# Tuning a nanobody against ribosomal protein uS19

The starting design is a nanobody that rests its three CDR loops and part of its framework against a largely helical face of small ribosomal subunit protein uS19 from unclassified Mycoplasmatales. All structures and binding outcomes here are computed predictions, not measurements.

Target sequence: MSRSLKKELFINPKLKKKIDEYNKKIAELLKQGDEQKEIDKIYSNPIKVWSRSSTIYPEMIGFTIEIHKGKGFTKRQITQNMVGHKLGVFSPTRKTGKKGKAGTH

Starting design: QVQLVESGGGLVQTGGSLRLSCAASGRYEFVVMVGWFRQAPGKEREFVSSIRWKSGSTFYANSVKGRFTISRDNAKNTVYLQMNSLKAEDTAVYYCAALVLVEQDDGGLTPKLYWGQGTQVTVSS

The predicted pose of the binder on its target:
Amino acid sequence: MSRSLKKELFINPKLKKKIDEYNKKIAELLKQGDEQKEIDKIYSNPIKVWSRSSTIYPEMIGFTIEIHKGKGFTKRQITQNMVGHKLGVFSPTRKTGKKGKAGTH
Amino acid sequence: QVQLVESGGGLVQTGGSLRLSCAASGRYEFVVMVGWFRQAPGKEREFVSSIRWKSGSTFYANSVKGRFTISRDNAKNTVYLQMNSLKAEDTAVYYCAALVLVEQDDGGLTPKLYWGQGTQVTVSS
């Protein structure tokens, strides 16, 4: 594989490790049977991520991620449509100009 | 709504084999993993095997390692449990369970755990 493909598929190792830990915990909860509430808690428990350059991959779907944006974090649940994009896309560092269209149409 | 239906149970002699099937119907956004559990009379339900849908990673209880194999057929939305070298202690009702991320009307995903009705496996000497 070329070096350029490697750069575009970056996943921060700490993030990957945390996702693997959550998925392992979910598998352990399933071994205990009907642990619906505990599984809900894992998916809703936010993972803070500073690595805006990490690529979202399928095993992240459903988890809640707080994505760093300089001053604070943007909280997002990962959905299928987000896979393949970088995390930073979903936590913009500048406000868009949405203010002038509030509530009228 | 997801509905799981197990099949393939029955009566078999010690040392024999059975193949259980878990067929899923309905609509769901994303299957996370599917597992097999079993419950013998007077005992608590116990884990048998599971498979992570996307990666294909499998897990087995120590009591069934080397004898049971879990697999999937994505085209048929079906998970199988191949049970070989069956022992009397394998006698139980076998249940399939699936953890599914279901899309809500607002676009959010909710994890839901679904259970089948069970299929009886009886191992006699």
């Amino acid at each position: 594989m070329s070096r350029s493909l490697k750069k575009e598929l970056f996943i921060n190792p700490k993030l990957k490790k945390k996702i693997d830990e959550y998925n392992k915990k979910i598998a352990e909860l399933l071994k205990q049977g009907d642990e619906q509430k505990e599984i809900d808690k894992i998916y809703s428990n936010p993972i803070k991520v500073w690595s805006r350059s990490s690529t979202i991959y399928p095993e992240m779907i459903g988890f809640t991620i707080e994505i760093h944006k300089g001053k604070g974090f943007t909280k997002r649940q990962i959905t299928q449509n987000m896979v393949g994009h970088k995390l930073g896309v979903f936590s913009p560092t500048r406000k868009t100009g949405k203010k002038g269209k509030a509530g009228t149409h | 709504q997801v509905q799981l239906v197990e099949s393939g149970g029955g009566l078999v002699q010690t040392g024999g084999s059975l193949r259980l099937s878990c067929a899923a119907s309905g609509r769901y956004e994303f299957v996370v993993m599917v597992g097999w559990f079993r419950q013998a009379p007077g005992k608590e339900r116990e884990f048998v095997s599971s498979i992570r849908w996307k990666s294909g990673s499998t897990f087995y209880a120590n009591s069934v390692k080397g004898r049971f194999t879990i697999s999937r057929d994505n085209a048929k939305n079906t998970v199988y449990l191949q049970m070989n070298s069956l022992k009397a202690e394998d006698t139980a009702v076998y249940y399939c369970a699936a953890l599914v991320l279901v899309e809500q009307d607002d676009g959010g995903l909710t994890p839901k755990l679904y259970w089948g009705q069970g299929t009886q496996v009886t191992v006699s000497s």

Numbering is sequential along each chain, not by an antibody scheme, and residues are the binder's unless marked as the target's. CDR1 meets target A27, L30 and I61, CDR2 meets target N23 and P58, and framework F37 and F47 lean on target K31. CDR3 stretches from target L30 past I39 and Y43 to Q77 and T79. Each candidate is made from the working design, the best so far, and compared with it.

## 1. L109Y/P111R

Q: What happens when CDR3 takes two larger side chains, L109Y/P111R?

A: Predicted binding is greatly reduced. L109 originally lies against target Q77 and T79, and P111 against target I39, D40 and Y43. The candidate has no reliable placement, and either mutation could be responsible.

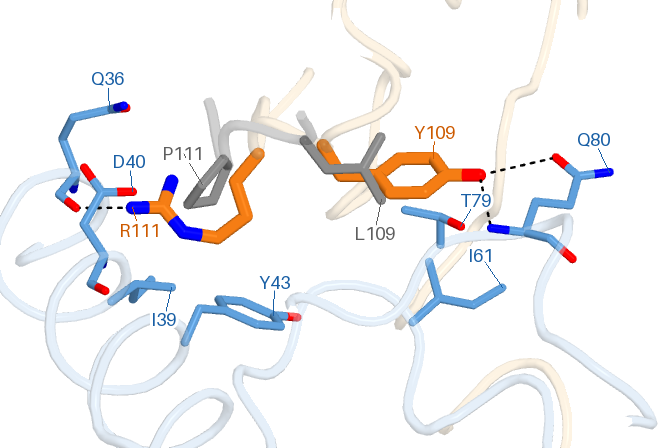
L109Y/P111R near target I39, D40, Y43 and T79, with old side chains gray, new ones orange and target residues blue. Here and below, any dashes link polar atoms that lie close in one sampled model; the text goes by what most predictions agree on, which may be fewer bonds.

## 2. L99M

Q: How does the conservative CDR3 mutation L99M fare?

A: It scores far below the working design. Leucine touches target I39, whereas methionine yields no dependable binding arrangement. Both are hydrophobic, so leucine's branched shape may be what matters.

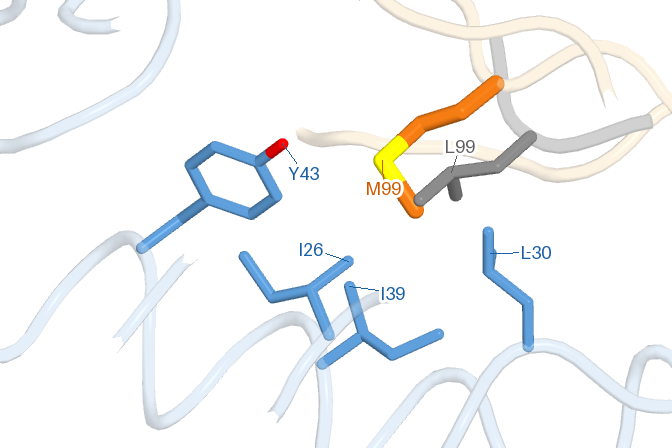
L99M beside target I26, L30, I39 and Y43.

## 3. F30L/P111Q

Q: What does F30L/P111Q do across CDR1 and CDR3?

A: The predicted effect is strongly negative. The mutations remove an aromatic ring from target I61 and a compact proline from target I39 and Y43. The complex becomes uncertain, and their effects cannot be separated.

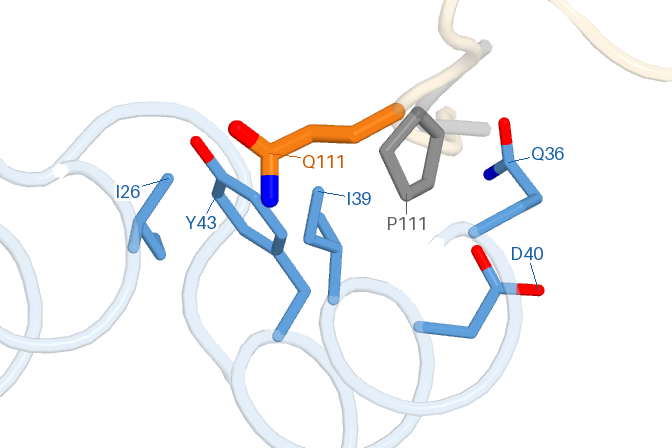
P111Q laid onto the earlier design's pose, near target I39, D40 and Y43.

## 4. P111Y

Q: What if P111Y alone puts an aromatic ring in CDR3?

A: Predicted binding is sharply reduced. Proline nestles against target I39, D40 and Y43, and its backbone hydrogen-bonds to target Q36. Tyrosine gives no convincing fit, perhaps because it is too bulky for this spot on the helix.

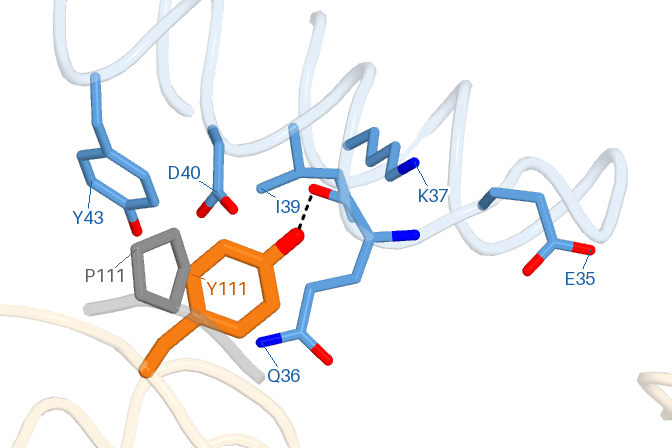
P111Y beside target Q36, I39, D40 and Y43.

## 5. V32L

Q: Does the extra carbon of V32L in CDR1 make a difference?

A: This candidate scores below the working design. Valine only grazes target Y43, yet with leucine the binder's position is uncertain. So slight a contact does not explain the loss.

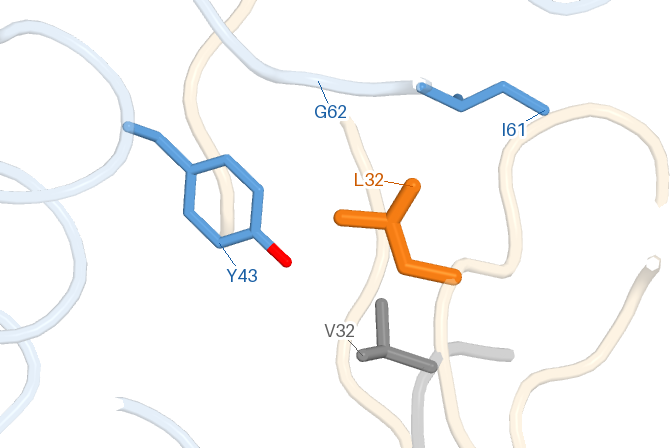
V32L near target Y43, I61 and G62.

## 6. L113M

Q: How does L113M, late in CDR3, compare?

A: Predicted binding is essentially unchanged, and leucine stays. Methionine preserves both the hydrophobic contact with target L30 and the backbone hydrogen bond to target Q36. Elsewhere, R52 loses its hydrogen bond to the backbone of target N23.

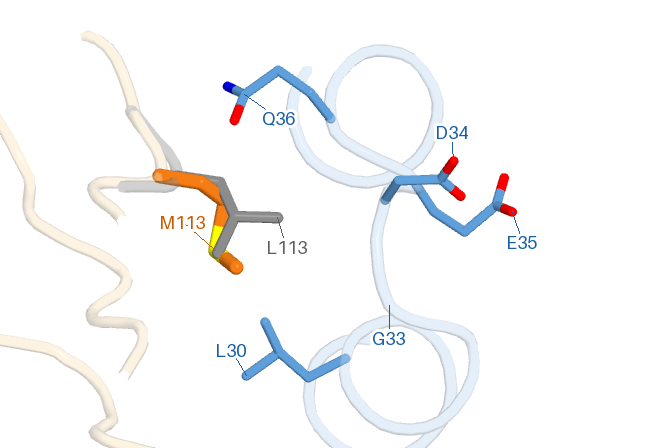
L113M beside target L30 and Q36.

## 7. L101K

Q: What follows when L101K adds a positive charge to CDR3?

A: The predicted effect is large and negative. Leucine sits against target Y43 and I61, while the lysine version cannot be placed reliably. This nonpolar patch probably offers little compensation for burying a charge.

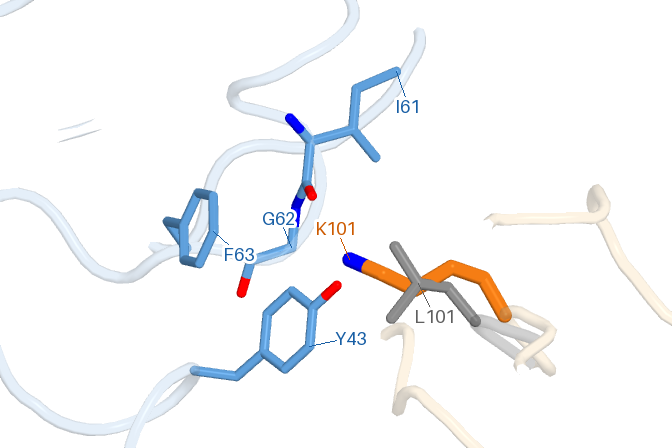
L101K laid onto the earlier design's pose, near target Y43 and I61.

## 8. L101I/L113N

Q: Where does the CDR3 pair L101I/L113N land?

A: It scores far below the working design, with no clear docking. Isoleucine shifts the branch point beside target Y43 and I61, and asparagine puts a polar amide where leucine meets target L30. Either could be costly.

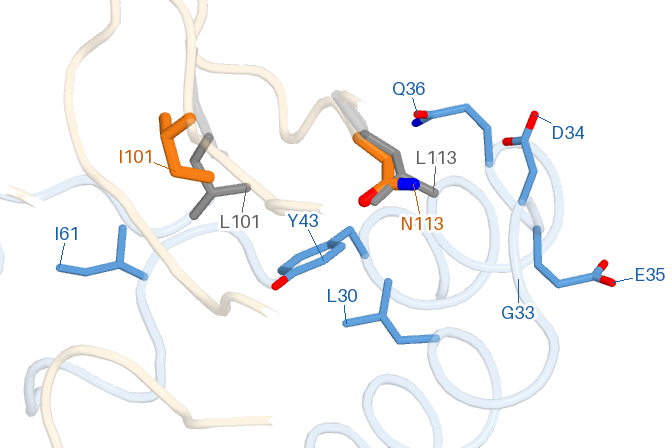
L101I/L113N laid onto the earlier design's pose, near target L30, Q36, Y43 and I61.

## 9. F30R/L101Q

Q: What comes of F30R/L101Q in CDR1 and CDR3?

A: Predicted binding is much reduced, and no trustworthy complex emerges. Both original residues cover target I61. Polar replacements plausibly suit that hydrophobic side chain poorly, though their individual shares are unknown.

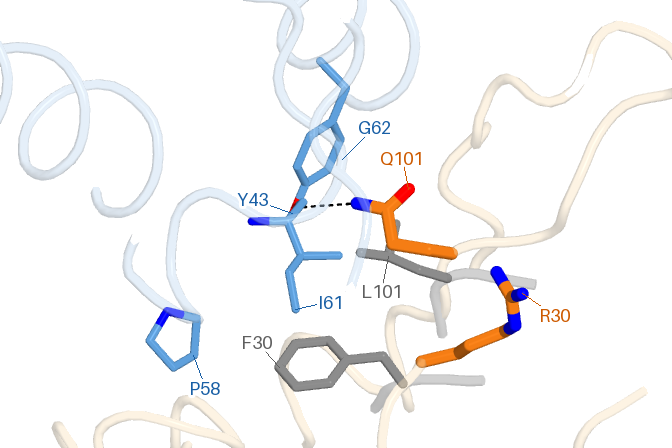
F30R/L101Q near target Y43, P58 and I61.

## 10. P111Y/L113Y

Q: How does CDR3 respond to the paired tyrosines of P111Y/L113Y?

A: The predicted effect is strongly negative. The old contacts with target L30, Q36 and Y43 give way to an unresolved interface. P111Y is damaging by itself, so this says little about L113Y.

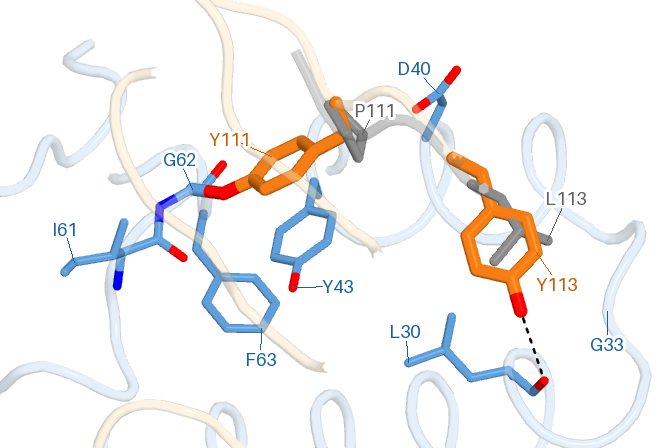
P111Y/L113Y near target L30, D40 and Y43.

## 11. L109T

Q: What does the smaller side chain of L109T do in CDR3?

A: The candidate scores far below the working design. Leucine lies along target Q77 and T79, with a backbone hydrogen bond to the former. Threonine leaves the placement in doubt and may be too short to supply that packing.

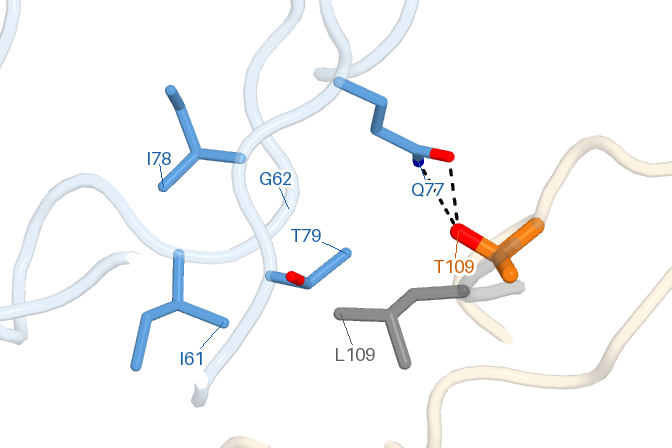
L109T beside target Q77, I78 and T79.

## 12. S55H/L101V

Q: What about S55H/L101V, in CDR2 and CDR3?

A: Predicted binding is greatly reduced, without a settled orientation. S55 only brushes target E59, whereas L101 rests on target Y43 and I61. Shortening the leucine is a plausible cause, but histidine cannot be excluded.

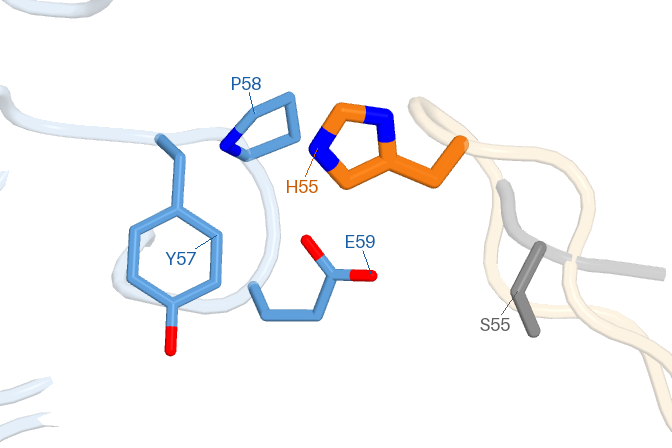
S55H near target Y57, P58 and E59.

## 13. M33I/G107F

Q: How does M33I/G107F, in CDR1 and CDR3, turn out?

A: Predicted binding is improved, and both mutations enter the working design. Like methionine, I33 contacts target A27 and L30, perhaps fitting that helix with less flexibility. Position 107 has no persistent target contact before or after, so the contacts do not reveal which mutation helps.

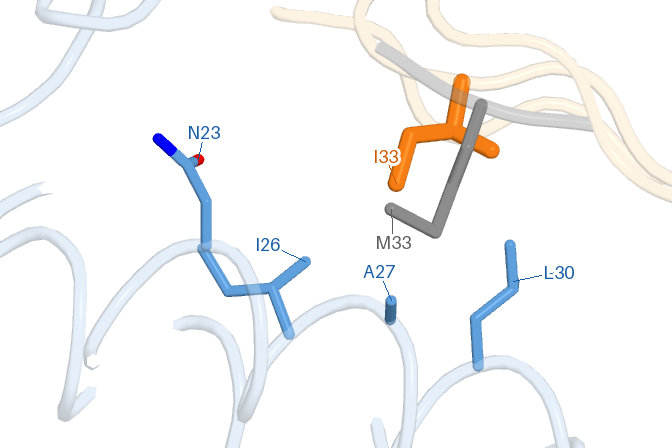
M33I beside target A27 and L30.

## 14. T110K

Q: What is the effect of T110K, a new lysine in CDR3?

A: It scores above the working design and is carried forward. Threonine skims target D40, and lysine makes no lasting contact in this model. Longer-range attraction to that acidic residue is possible, but the contacts leave the gain unexplained.

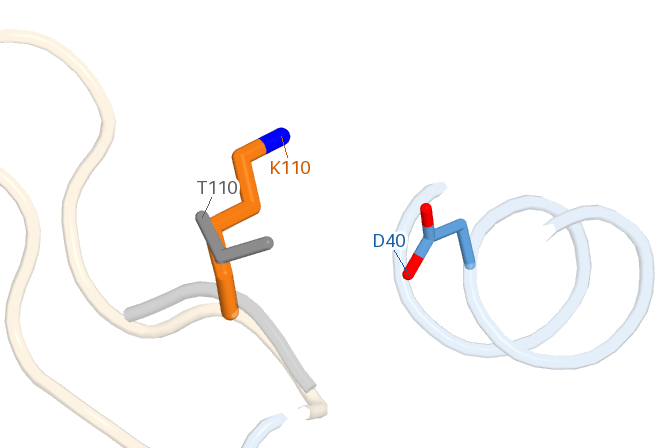
T110K near target D40.

## 15. I33F/L99Y

Q: What happens when I33F/L99Y brings aromatic rings to CDR1 and CDR3?

A: The predicted effect is heavily negative. I33 meets target A27 and L30, and L99 meets target I39. The candidate finds no assured position, suggesting that one or both rings crowd these helices.

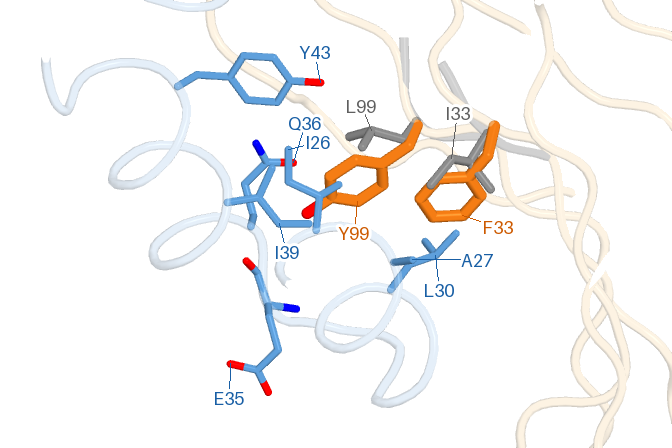
I33F/L99Y laid onto the earlier design's pose, near target A27, L30 and I39.

## 16. L109Y

Q: How does L109Y in CDR3 perform on its own?

A: It scores far below the working design. Tyrosine keeps the backbone hydrogen bond to target Q77 and still touches target T79. However, packing against target Q77 disappears and I33 loses target A27, so the ring may shift the binder.

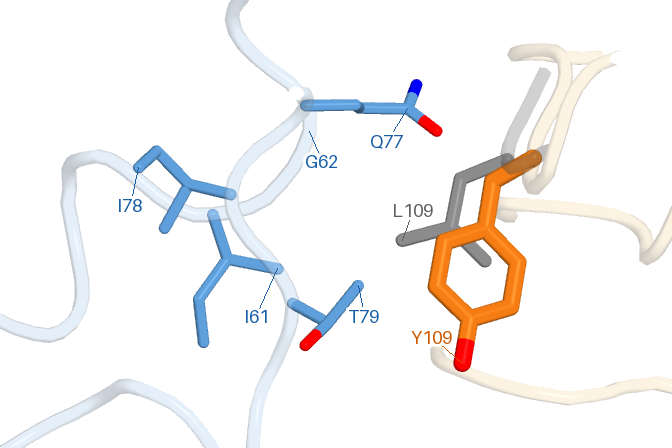
L109Y beside target Q77, I78 and T79.

## 17. K54T/L113I

Q: What does K54T/L113I change, in CDR2 and CDR3?

A: The predicted effect is positive, and both mutations are kept. T54 retains lysine's contact with target P58 and adds a hydrogen bond to target E59, a natural partner for a hydroxyl. I113 keeps leucine's contacts and now also packs against target Q36.

Elsewhere, K110 forms a salt bridge with target D40, L99 reaches target L30, and R52 regains a hydrogen bond to the backbone of target N23. P111 loses its backbone bond to target Q36. Neither mutation can be credited alone.

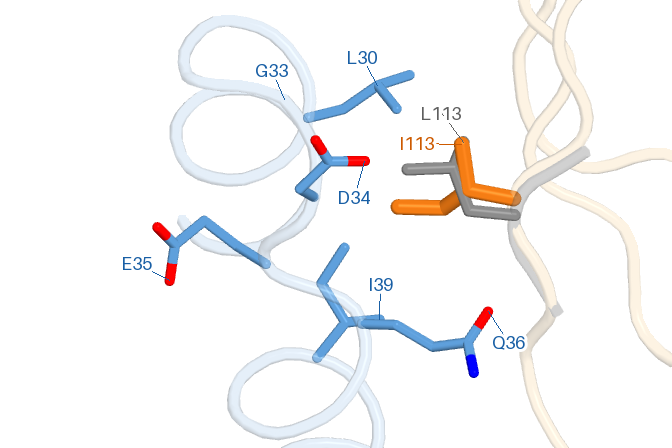
L113I beside target L30, Q36 and I39.

## 18. P111A/K112R

Q: How do the neighbouring CDR3 mutations P111A/K112R fare?

A: Predicted binding is about unchanged, so neither is adopted. Alanine gives up target I39 but still touches target D40 and Y43, adding a backbone hydrogen bond to that aspartate. R112 rests on target Q36, which lysine hardly reaches. These gains and losses may cancel.

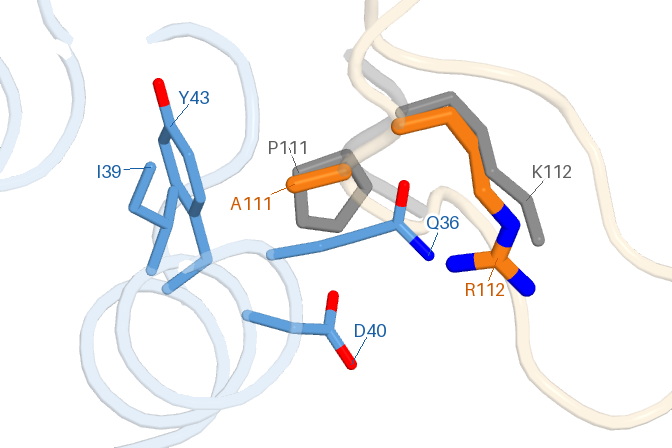
P111A/K112R near target Q36, I39, D40 and Y43.

## What this target wants

The best design is candidate 17, carrying M33I/K54T/G107F/T110K/L113I. It scores far above the start, and its interface is predicted with confidence.

Final design: QVQLVESGGGLVQTGGSLRLSCAASGRYEFVVIVGWFRQAPGKEREFVSSIRWTSGSTFYANSVKGRFTISRDNAKNTVYLQMNSLKAEDTAVYYCAALVLVEQDDFGLKPKIYWGQGTQVTVSS

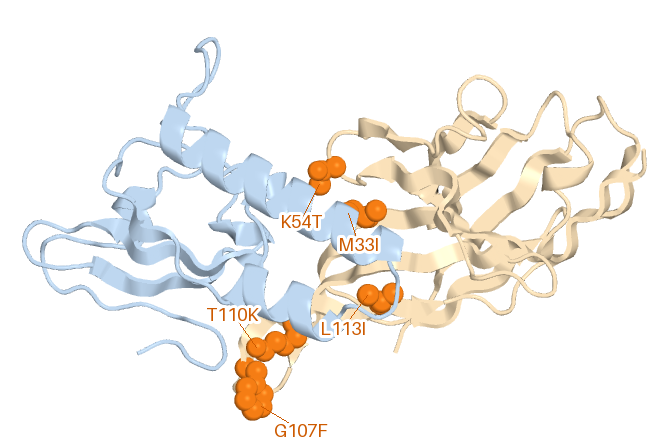
The final complex, with the target pale blue, the binder pale orange and side chains that differ from the start as orange spheres.

The predictions favor closely fitted hydrophobic side chains: I33, L99 and I113 around target L30, F30 and L101 on target I61, and L109 along target Q77 and T79. Position 111, facing target D40 and Y43, appears to need a small residue, either proline or alanine as tested alongside K112R.

Around this core, the favored design pairs T54 with target E59 and R52 with target N23, while K110 and framework R45 form salt bridges with target D40 and D34, respectively.

The predictions disfavor lysine at 101, bulk at 111, methionine at 99, and threonine or tyrosine at 109. Even V32L is costly, so similar chemistry is no guarantee of a similar predicted fit.